The target was bacterial N5-carboxyaminoimidazole ribonucleotide mutase.

Target sequence: MSVRVGIVMGSDSDWPVMKDAAEALTEFGIEFEADVVSAHRMPEEMLAYGKDAAGRGIQVIIAGAGGAAHLPGMLASVTPLPVIGVPVPLKYLDGMDSLLSIVQMPAGVPVAAVAVGNARNAGLLAVRILAATDPDLQQKMTEFQSTLRDSAHEKGKVVRDQAAPRRAGF

Starting minibinder sequence: MTTEELFSELGALMPRRLDGEATEAEMERMAELVKELKRRGMAFGQSPALNQRYINAIRRARQ

Modelled complex:
């Protein structure tokens, strides 16, 4: 199986957040790579990654960064691939700086962002992008969504059973 | 400081952070401003209207 998704991050300290994207991809059987590519310390290597990824068979890039989080936008400037940005929260600003650095790109340079810290949804979005042209993945995602609905119904039943005759209604 | 003054100062400093040019003192000052806005019930992420208020403060400072 060839690598289809690239997970990159600006620092190894981002991996505890970013590993949730890898876990989501693993759940769907998607081959991925994960690496640290600092936009500020390794700008030439970062640009080469973005330019070369499509030629290596990668179809989606998931890029995590915190603070002045330029990595996703810089990759989006040089790759034709979809880039999903994960705002990693740092000490001072609860990830507001991370999110704004990722989404405030000029017209013509799109980055799709997920919620601060939500790398799992970045992995799931990458699966959905791949599933647009892959019927087997599309079916897996449909089954995943069905599982979420079933789990939500069971949790609602537990709440209703514990609330007895005064439960909030549906 | 008034709430408007807090937003104005944050908006003036945040572009330096987003451009990777904020000093440690500027980072500490921004953290104080954000903490105070949170204490006043005005945290970023709390509602679309509050998010827009933060964005507008940054936009006005770039004018």
């Amino acid at each position: 199986m060839s690598v289809r998704v690239g997970i990159v991050m600006g620092s190894d300290s981002d991996w505890p957040v970013m590993k949730d994207a890898a876990e989501a991809l693993t759940e769907f059987g998607i081959e991925f790579e994960a690496d640290v590519v600092s936009a500020h310390r390794m700008p030439e290597e970062m640009l080469a990654y973005g330019k070369d990824a499509a030629g290596r068979g990668i179809q989606v890039i998931i890029a995590g960064a915190g603070g002045a989080a330029h990595l996703p936008g810089m990759l989006a400037s040089v790759t034709p691939l979809p880039v999903i940005g994960v705002p990693v929260p740092l000490k001072y600003l609860d990830g507001m700086d991370s999110l704004l650095s990722i989404v405030q790109m000029p017209a013509g340079v799109p980055v799709a962002a997920v919620a601060v810290g939500n790398a799992r949804n970045a992995g799931l979005l990458a699966v959905r992008i791949l599933a647009a042209t892959d019927p087997d993945l599309q079916q897996k995602m449909t089954e995943f969504q069905s599982t979420l609905r079933d789990s939500a119904h069971e949790k609602g039943k537990v709440v209703r059973d514990q609330a007895a005759p005064r439960r909030a209604g549906f | 400081m008034t709430t408007e003054e807090l937003f104005s100062e944050l908006g003036a400093l945040m572009p330096r952070r987003l451009d990777g040019e904020a000093t440690e003192a500027e980072m500490e000052r921004m953290a104080e401003l954000v903490k105070e806005l949170k204490r006043r019930g005005m945290a970023f992420g709390q509602s679309p209207a509050l998010n827009q208020r933060y964005i507008n403060a940054i936009r006005r400072a770039r004018q």

All structures and changes in binding described here came from prediction, not measurement.

The P48F mutant was predicted to bind less strongly than the starting design, which remained the incumbent, or best design so far. P48, in the binder's third helix, had made no steady contact with the target. Phenylalanine offered a larger nonpolar surface, but the mutant could not be placed reliably on the target, so no particular contact explained the loss.

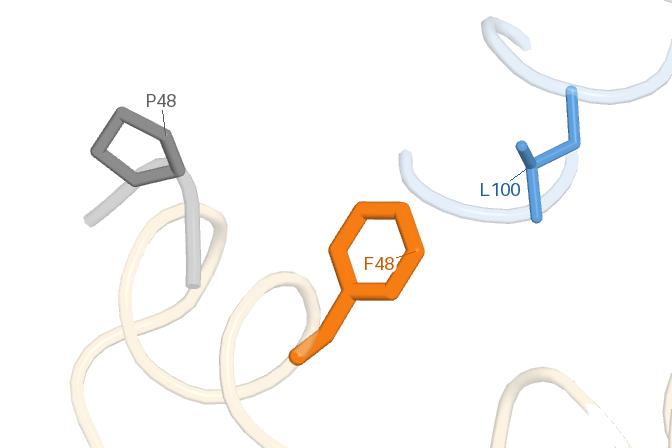
P48F near target L100, overlaid on the incumbent's pose, with the old side chain gray, the new one orange and the target's residues blue. These views use one predicted model apiece and draw its polar contacts as dashes; the discussion ignores those that don't recur across predictions.

F44W was expected to leave binding about as it was, and the edit was not kept. F44, also in helix 3, lay against target M96 and L99, and tryptophan met the same residues. In this setting the larger ring appeared to be tolerated without adding anything useful.

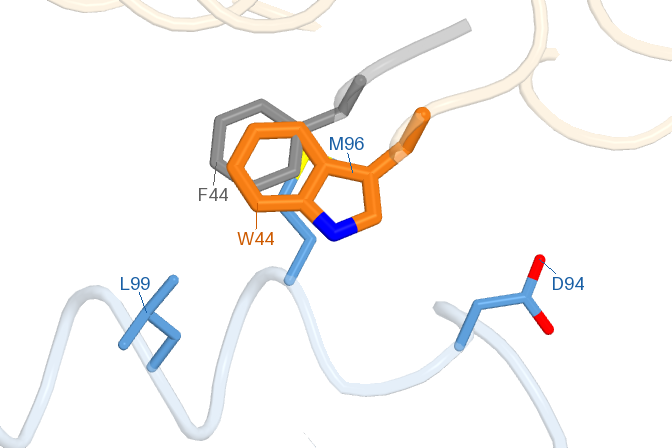
F44W with target D94, M96 and L99.

Consider S47I, which tended to worsen predicted binding. The small, polar S47 in helix 3 had no regular partner on the target, and with a branched, nonpolar isoleucine there the binding mode was uncertain. The cause remained unclear, and the starting design stood.

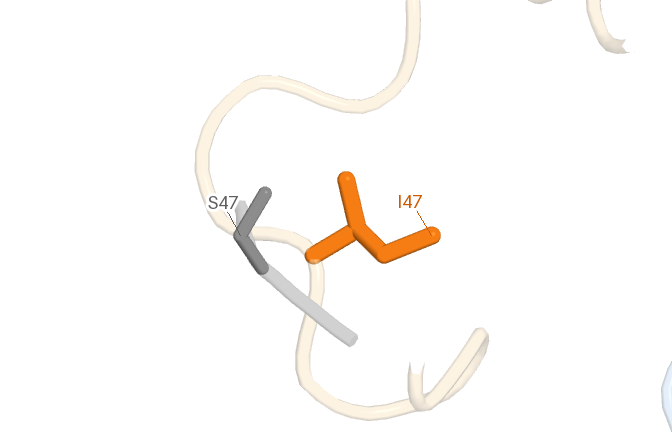
S47I, with no target residue near enough to draw.

The S47I and P48F double mutant was predicted to bind far more strongly, and it became the incumbent. Where serine and proline had lacked steady contacts, I47 now rested on target M96, and F48 on target L99 and L100. Elsewhere, binder M14 reached target L100 and binder F44 reached target D94, while binder Y54 left target M96.

Burying nonpolar side chains against methionine and leucine shields them from water, which probably contributed to the gain. Since each edit had been unfavorable alone, the benefit belonged to the pair, perhaps because both were needed to seat helix 3 on this hydrophobic patch.

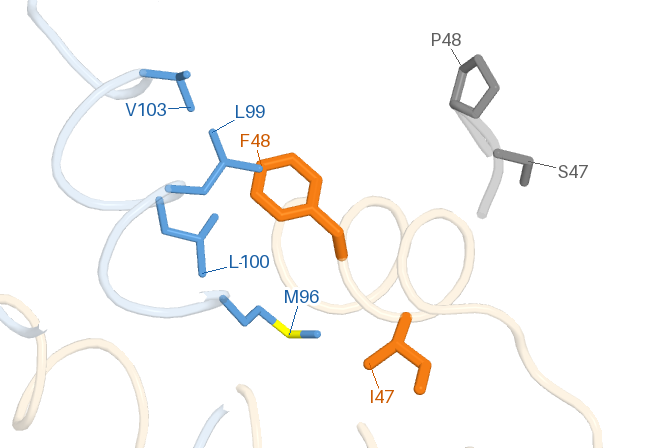
S47I and P48F with target M96, L99, L100 and V103, the old binder overlaid on the new pose.

F44W, made this time alongside I47 and F48, was expected to weaken binding and was discarded. In the incumbent, F44 touched target D94, M96 and V116. Tryptophan exchanged D94 for target L99, and binder M14 picked up target M96. The same edit had been neutral earlier, which suggested that the rearranged interface accommodated a bulkier ring less well.

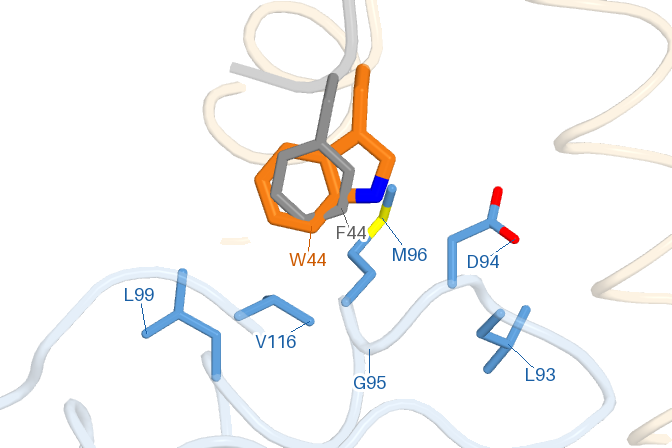
F44W among target D94, M96, L99 and V116.

Consider E24Y with F48Y, a pair that greatly worsened predicted binding. E24, in binder helix 2, had hydrogen-bonded to target Y92 and lain against it. Y24 made no lasting contact, and binder E28 also lost hold of Y92. Meanwhile Y48 kept target L99 and L100 and added M96 and V103, and binder M14 and I55 gained target M96 and L100, respectively. The wider contact did not rescue the mutant. Disruption around Y92 or a hydroxyl on the nonpolar patch could have been responsible, and neither edit was kept.

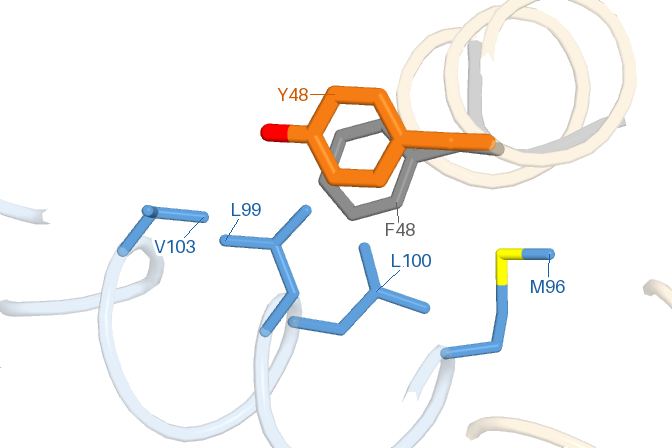
The F48Y edit with target M96, L99, L100 and V103.

The M14H and M30W mutant was computed to bind far less strongly than the incumbent. M14, in helix 1, had nestled against target L93, D97 and L100, while M30, in helix 2, also met L93. No dependable arrangement emerged for the mutant. Flexible methionines may have fitted around L93 better than a polar histidine and a bulky tryptophan, although the two effects could not be separated.

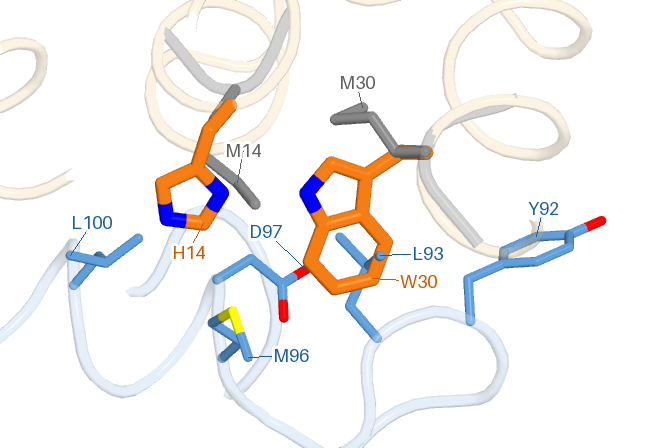
M14H and M30W overlaid on the incumbent's pose, with target Y92, L93, M96, D97 and L100.

F44L was expected to weaken binding severely. Leucine preserved hydrophobic character but removed the ring that had met target D94, M96 and V116, and the binder's position became uncertain. Taken with the tryptophan mutants, this suggested that size and shape mattered here, and F44 stayed.

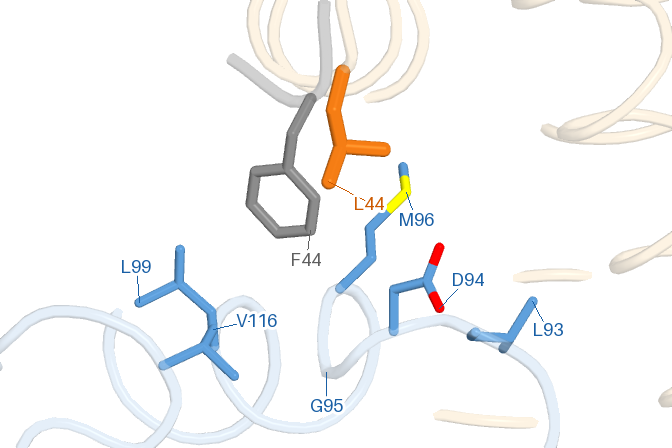
F44L among target D94, M96, L99 and V116.

Consider L50E, which tended to improve predicted binding and was carried into the new incumbent. Neither leucine nor glutamate at this helix 3 position made steady contact with the target, so the contacts did not explain the gain. A charged side chain may simply have suited a site facing water.

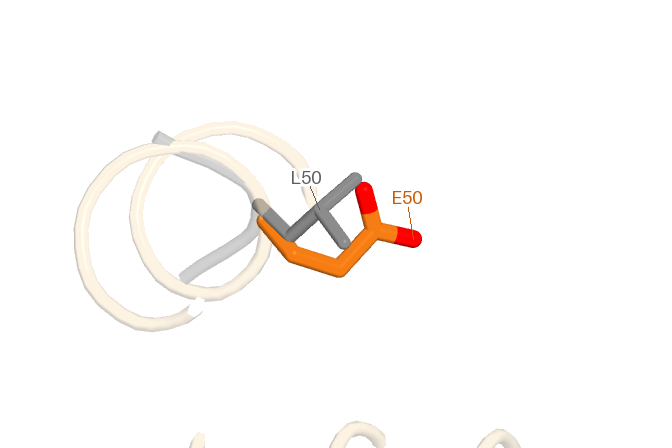
L50E, with no target residue close enough to show.

The R17Y mutant was predicted to bind much less strongly and was set aside. R17, in helix 1, had lain against target G67 and D97 and formed a salt bridge with the aspartate. Tyrosine could supply bulk but no positive charge, and the mutant had no well-defined placement. Loss of the charge pair was a plausible cause.

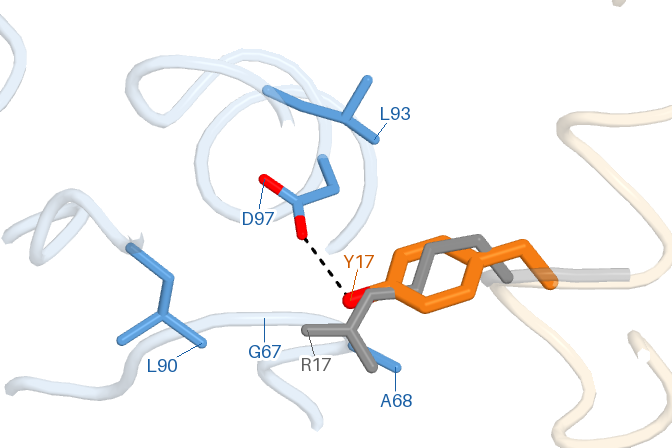
R17Y with target G67, A68, L90, L93 and D97.

E24Q with F48Y was expected to weaken binding, leaving the incumbent in place. Q24 retained the hydrogen bond to target Y92 but no longer packed against it, while Y48 covered target L99 and L100 as phenylalanine had. Even these conservative edits carried a cost, which could have come from looser contact with Y92, the added hydroxyl beside the leucines, or both.

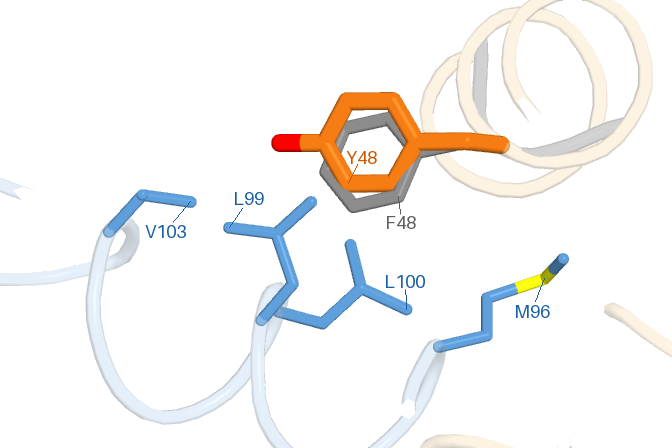
The F48Y edit beside target M96, L99, L100 and V103.

Consider E4K, which tended to leave predicted binding alone. Position 4, early in helix 1, had no consistent target partner with either side chain. Its charge therefore seemed to matter little to the interface, and E4 was retained.

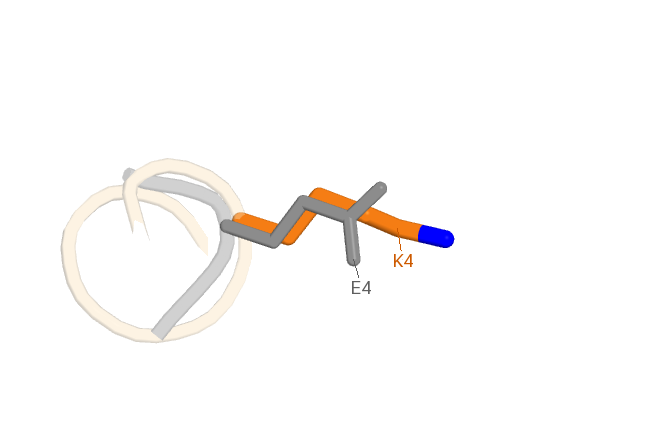
E4K, with no target residue within drawing range.

The R17T mutant was modelled as binding far less strongly. The short, neutral threonine only grazed target A68 and D97, whereas arginine had met target G67 and formed the salt bridge to D97. A large and a small uncharged replacement had now both fared badly, suggesting that the site favored arginine's combination of reach and charge. R17 stayed.

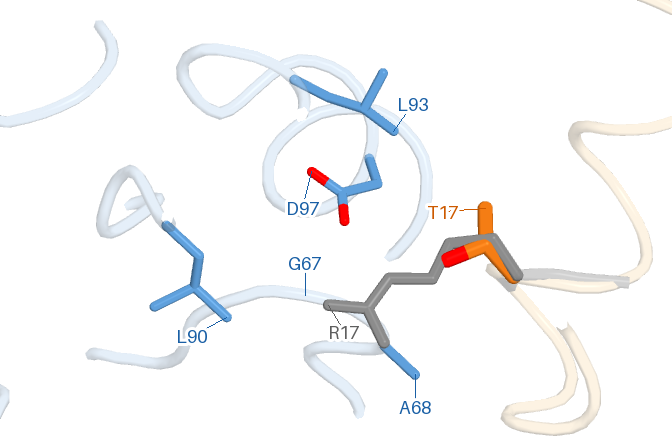
R17T with target G67, A68, L90, L93 and D97.

M30A was expected to weaken binding greatly and was not adopted. Methionine had extended from helix 2 to lie against target L93, which alanine's methyl group scarcely reached. This single edit suggested that a modest-looking hydrophobic contact could matter a great deal.

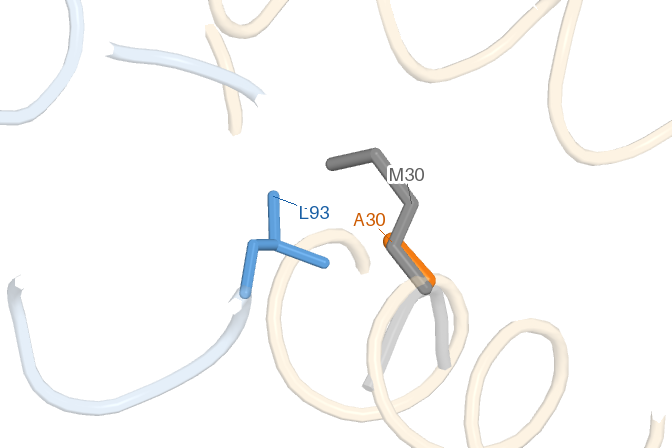
M30A beside target L93.

Consider A49R, which left predicted binding roughly unchanged, so the incumbent stood. Although it sat next to binder F48, position 49 engaged the target steadily as neither alanine nor arginine. Successive side chains in a helix point in different directions, which probably explained such tolerance beside an interface residue.

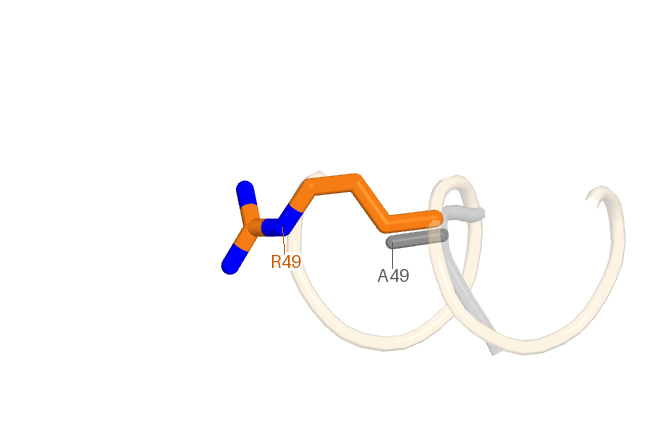
A49R, with no target residue near enough to include.

The M30I mutant was predicted to bind far less strongly and was dropped. Isoleucine was nonpolar, like the methionine that had touched target L93, yet the complex could not be modelled with confidence. Together with M30A, this implied that hydrophobicity was insufficient and that the site favored a long, flexible, unbranched side chain.

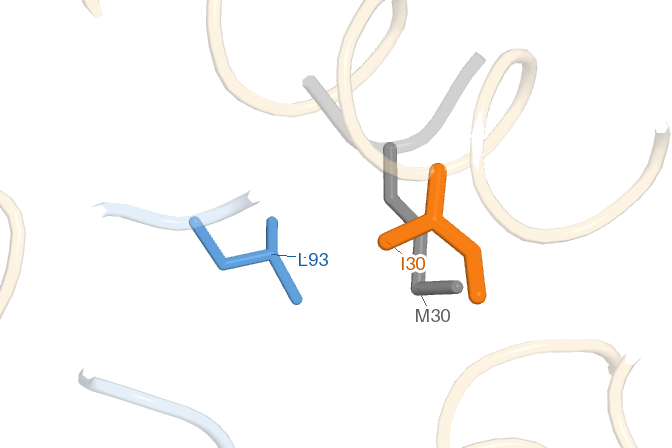
M30I beside target L93.

I47T with F48P was expected to weaken binding sharply. The edits put a polar hydroxyl where I47 had met target M96 and removed the ring that had covered target L99 and L100. The mutant lacked a reliable binding mode, consistent with loss of a hydrophobic anchor, though the comparison did not apportion the blame. Neither edit was retained.

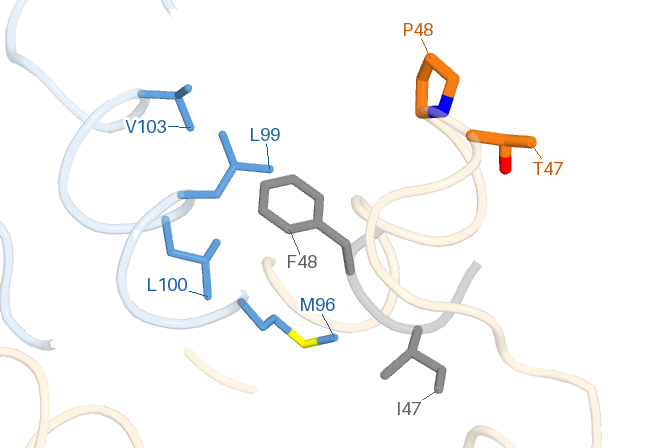
I47T and F48P overlaid on the incumbent's pose, with target M96, L99, L100 and V103.

Consider P15I, which tended to improve predicted binding and gave a new incumbent. Neither side chain was in steady contact with the target, so any explanation was indirect. Proline lacks the backbone amide hydrogen used in helical hydrogen bonding, and replacing it may have steadied the part of helix 1 that carried binder M14, R17 and L18.

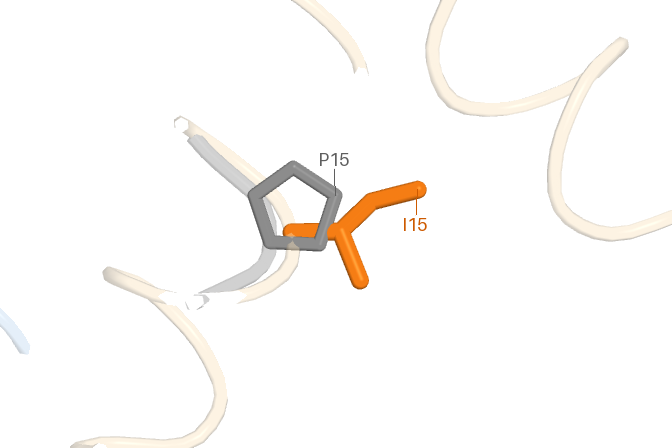
P15I, with no target residue close enough to draw.

The F48P mutant was computed to bind far less strongly and was rejected. Restoring the original proline removed the aromatic side chain from target L99 and L100 and left the binder's placement unresolved, even with I47 present. This echoed the result for S47I alone and supported the inference that I47 and F48 worked together.

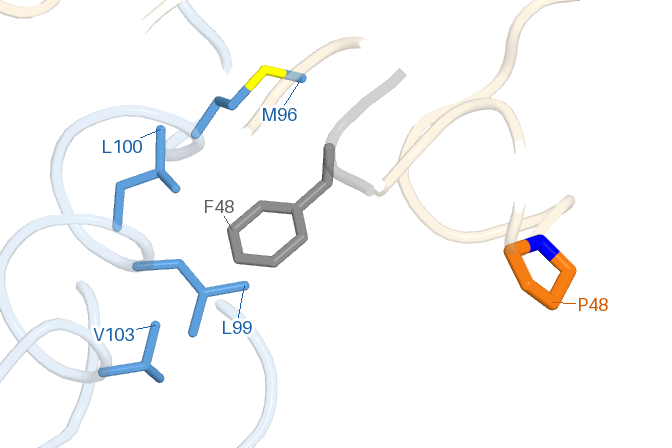
F48P overlaid on the incumbent's pose, with target M96, L99, L100 and V103.

The best design overall carried P15I, S47I, P48F and L50E, and it was predicted to bind far more strongly than the starting design, with a confidently modelled interface.

Final sequence: MTTEELFSELGALMIRRLDGEATEAEMERMAELVKELKRRGMAFGQIFAENQRYINAIRRARQ

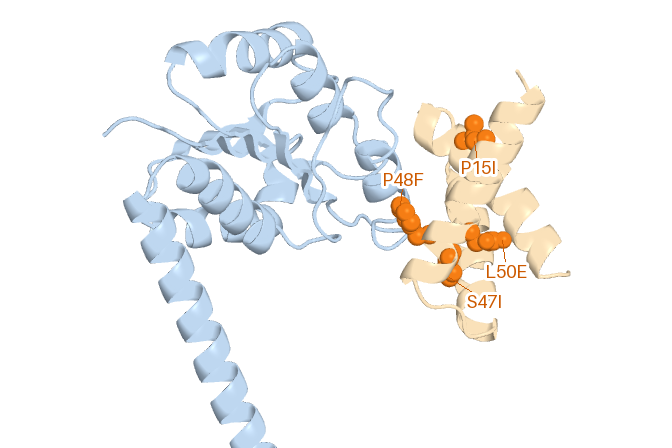
The final complex, with the target pale blue, the binder pale orange and the side chains changed by P15I, S47I, P48F and L50E as orange spheres.

The predictions favored a binder that covered the target's M96, L99 and L100 with well-fitted nonpolar side chains. On helix 3, that meant phenylalanine at 44 and the pairing of isoleucine at 47 with phenylalanine at 48. They also favored a long, positive arginine at binder position 17, opposite target D97, and a flexible methionine at 30, against target L93. Binder M14, on target L93, D97 and L100, and binder E24, hydrogen-bonded to target Y92, appeared worth preserving, although they were edited only in double mutants.

Other modelled contacts went untested. Binder L18 lay against target D97, L100 and S101 and made a backbone hydrogen bond to target H70. Binder M27, E28 and A31 gathered around target Y92, and binder K38 formed a salt bridge with target D94. Binder Q52 and I55 met target L100, while binder N56 and R59 hydrogen-bonded to target Q104.

Away from the contacts, the predictions preferred isoleucine to proline at binder position 15 and glutamate to leucine at 50, and were indifferent to the charge edits at 4 and 49. They disfavored uncharged replacements at 17, short or branched side chains at 30, leucine or tryptophan at 44 once I47 and F48 were present, tyrosine at 48 combined with replacement of E24, and either half of the I47 and F48 pair without the other.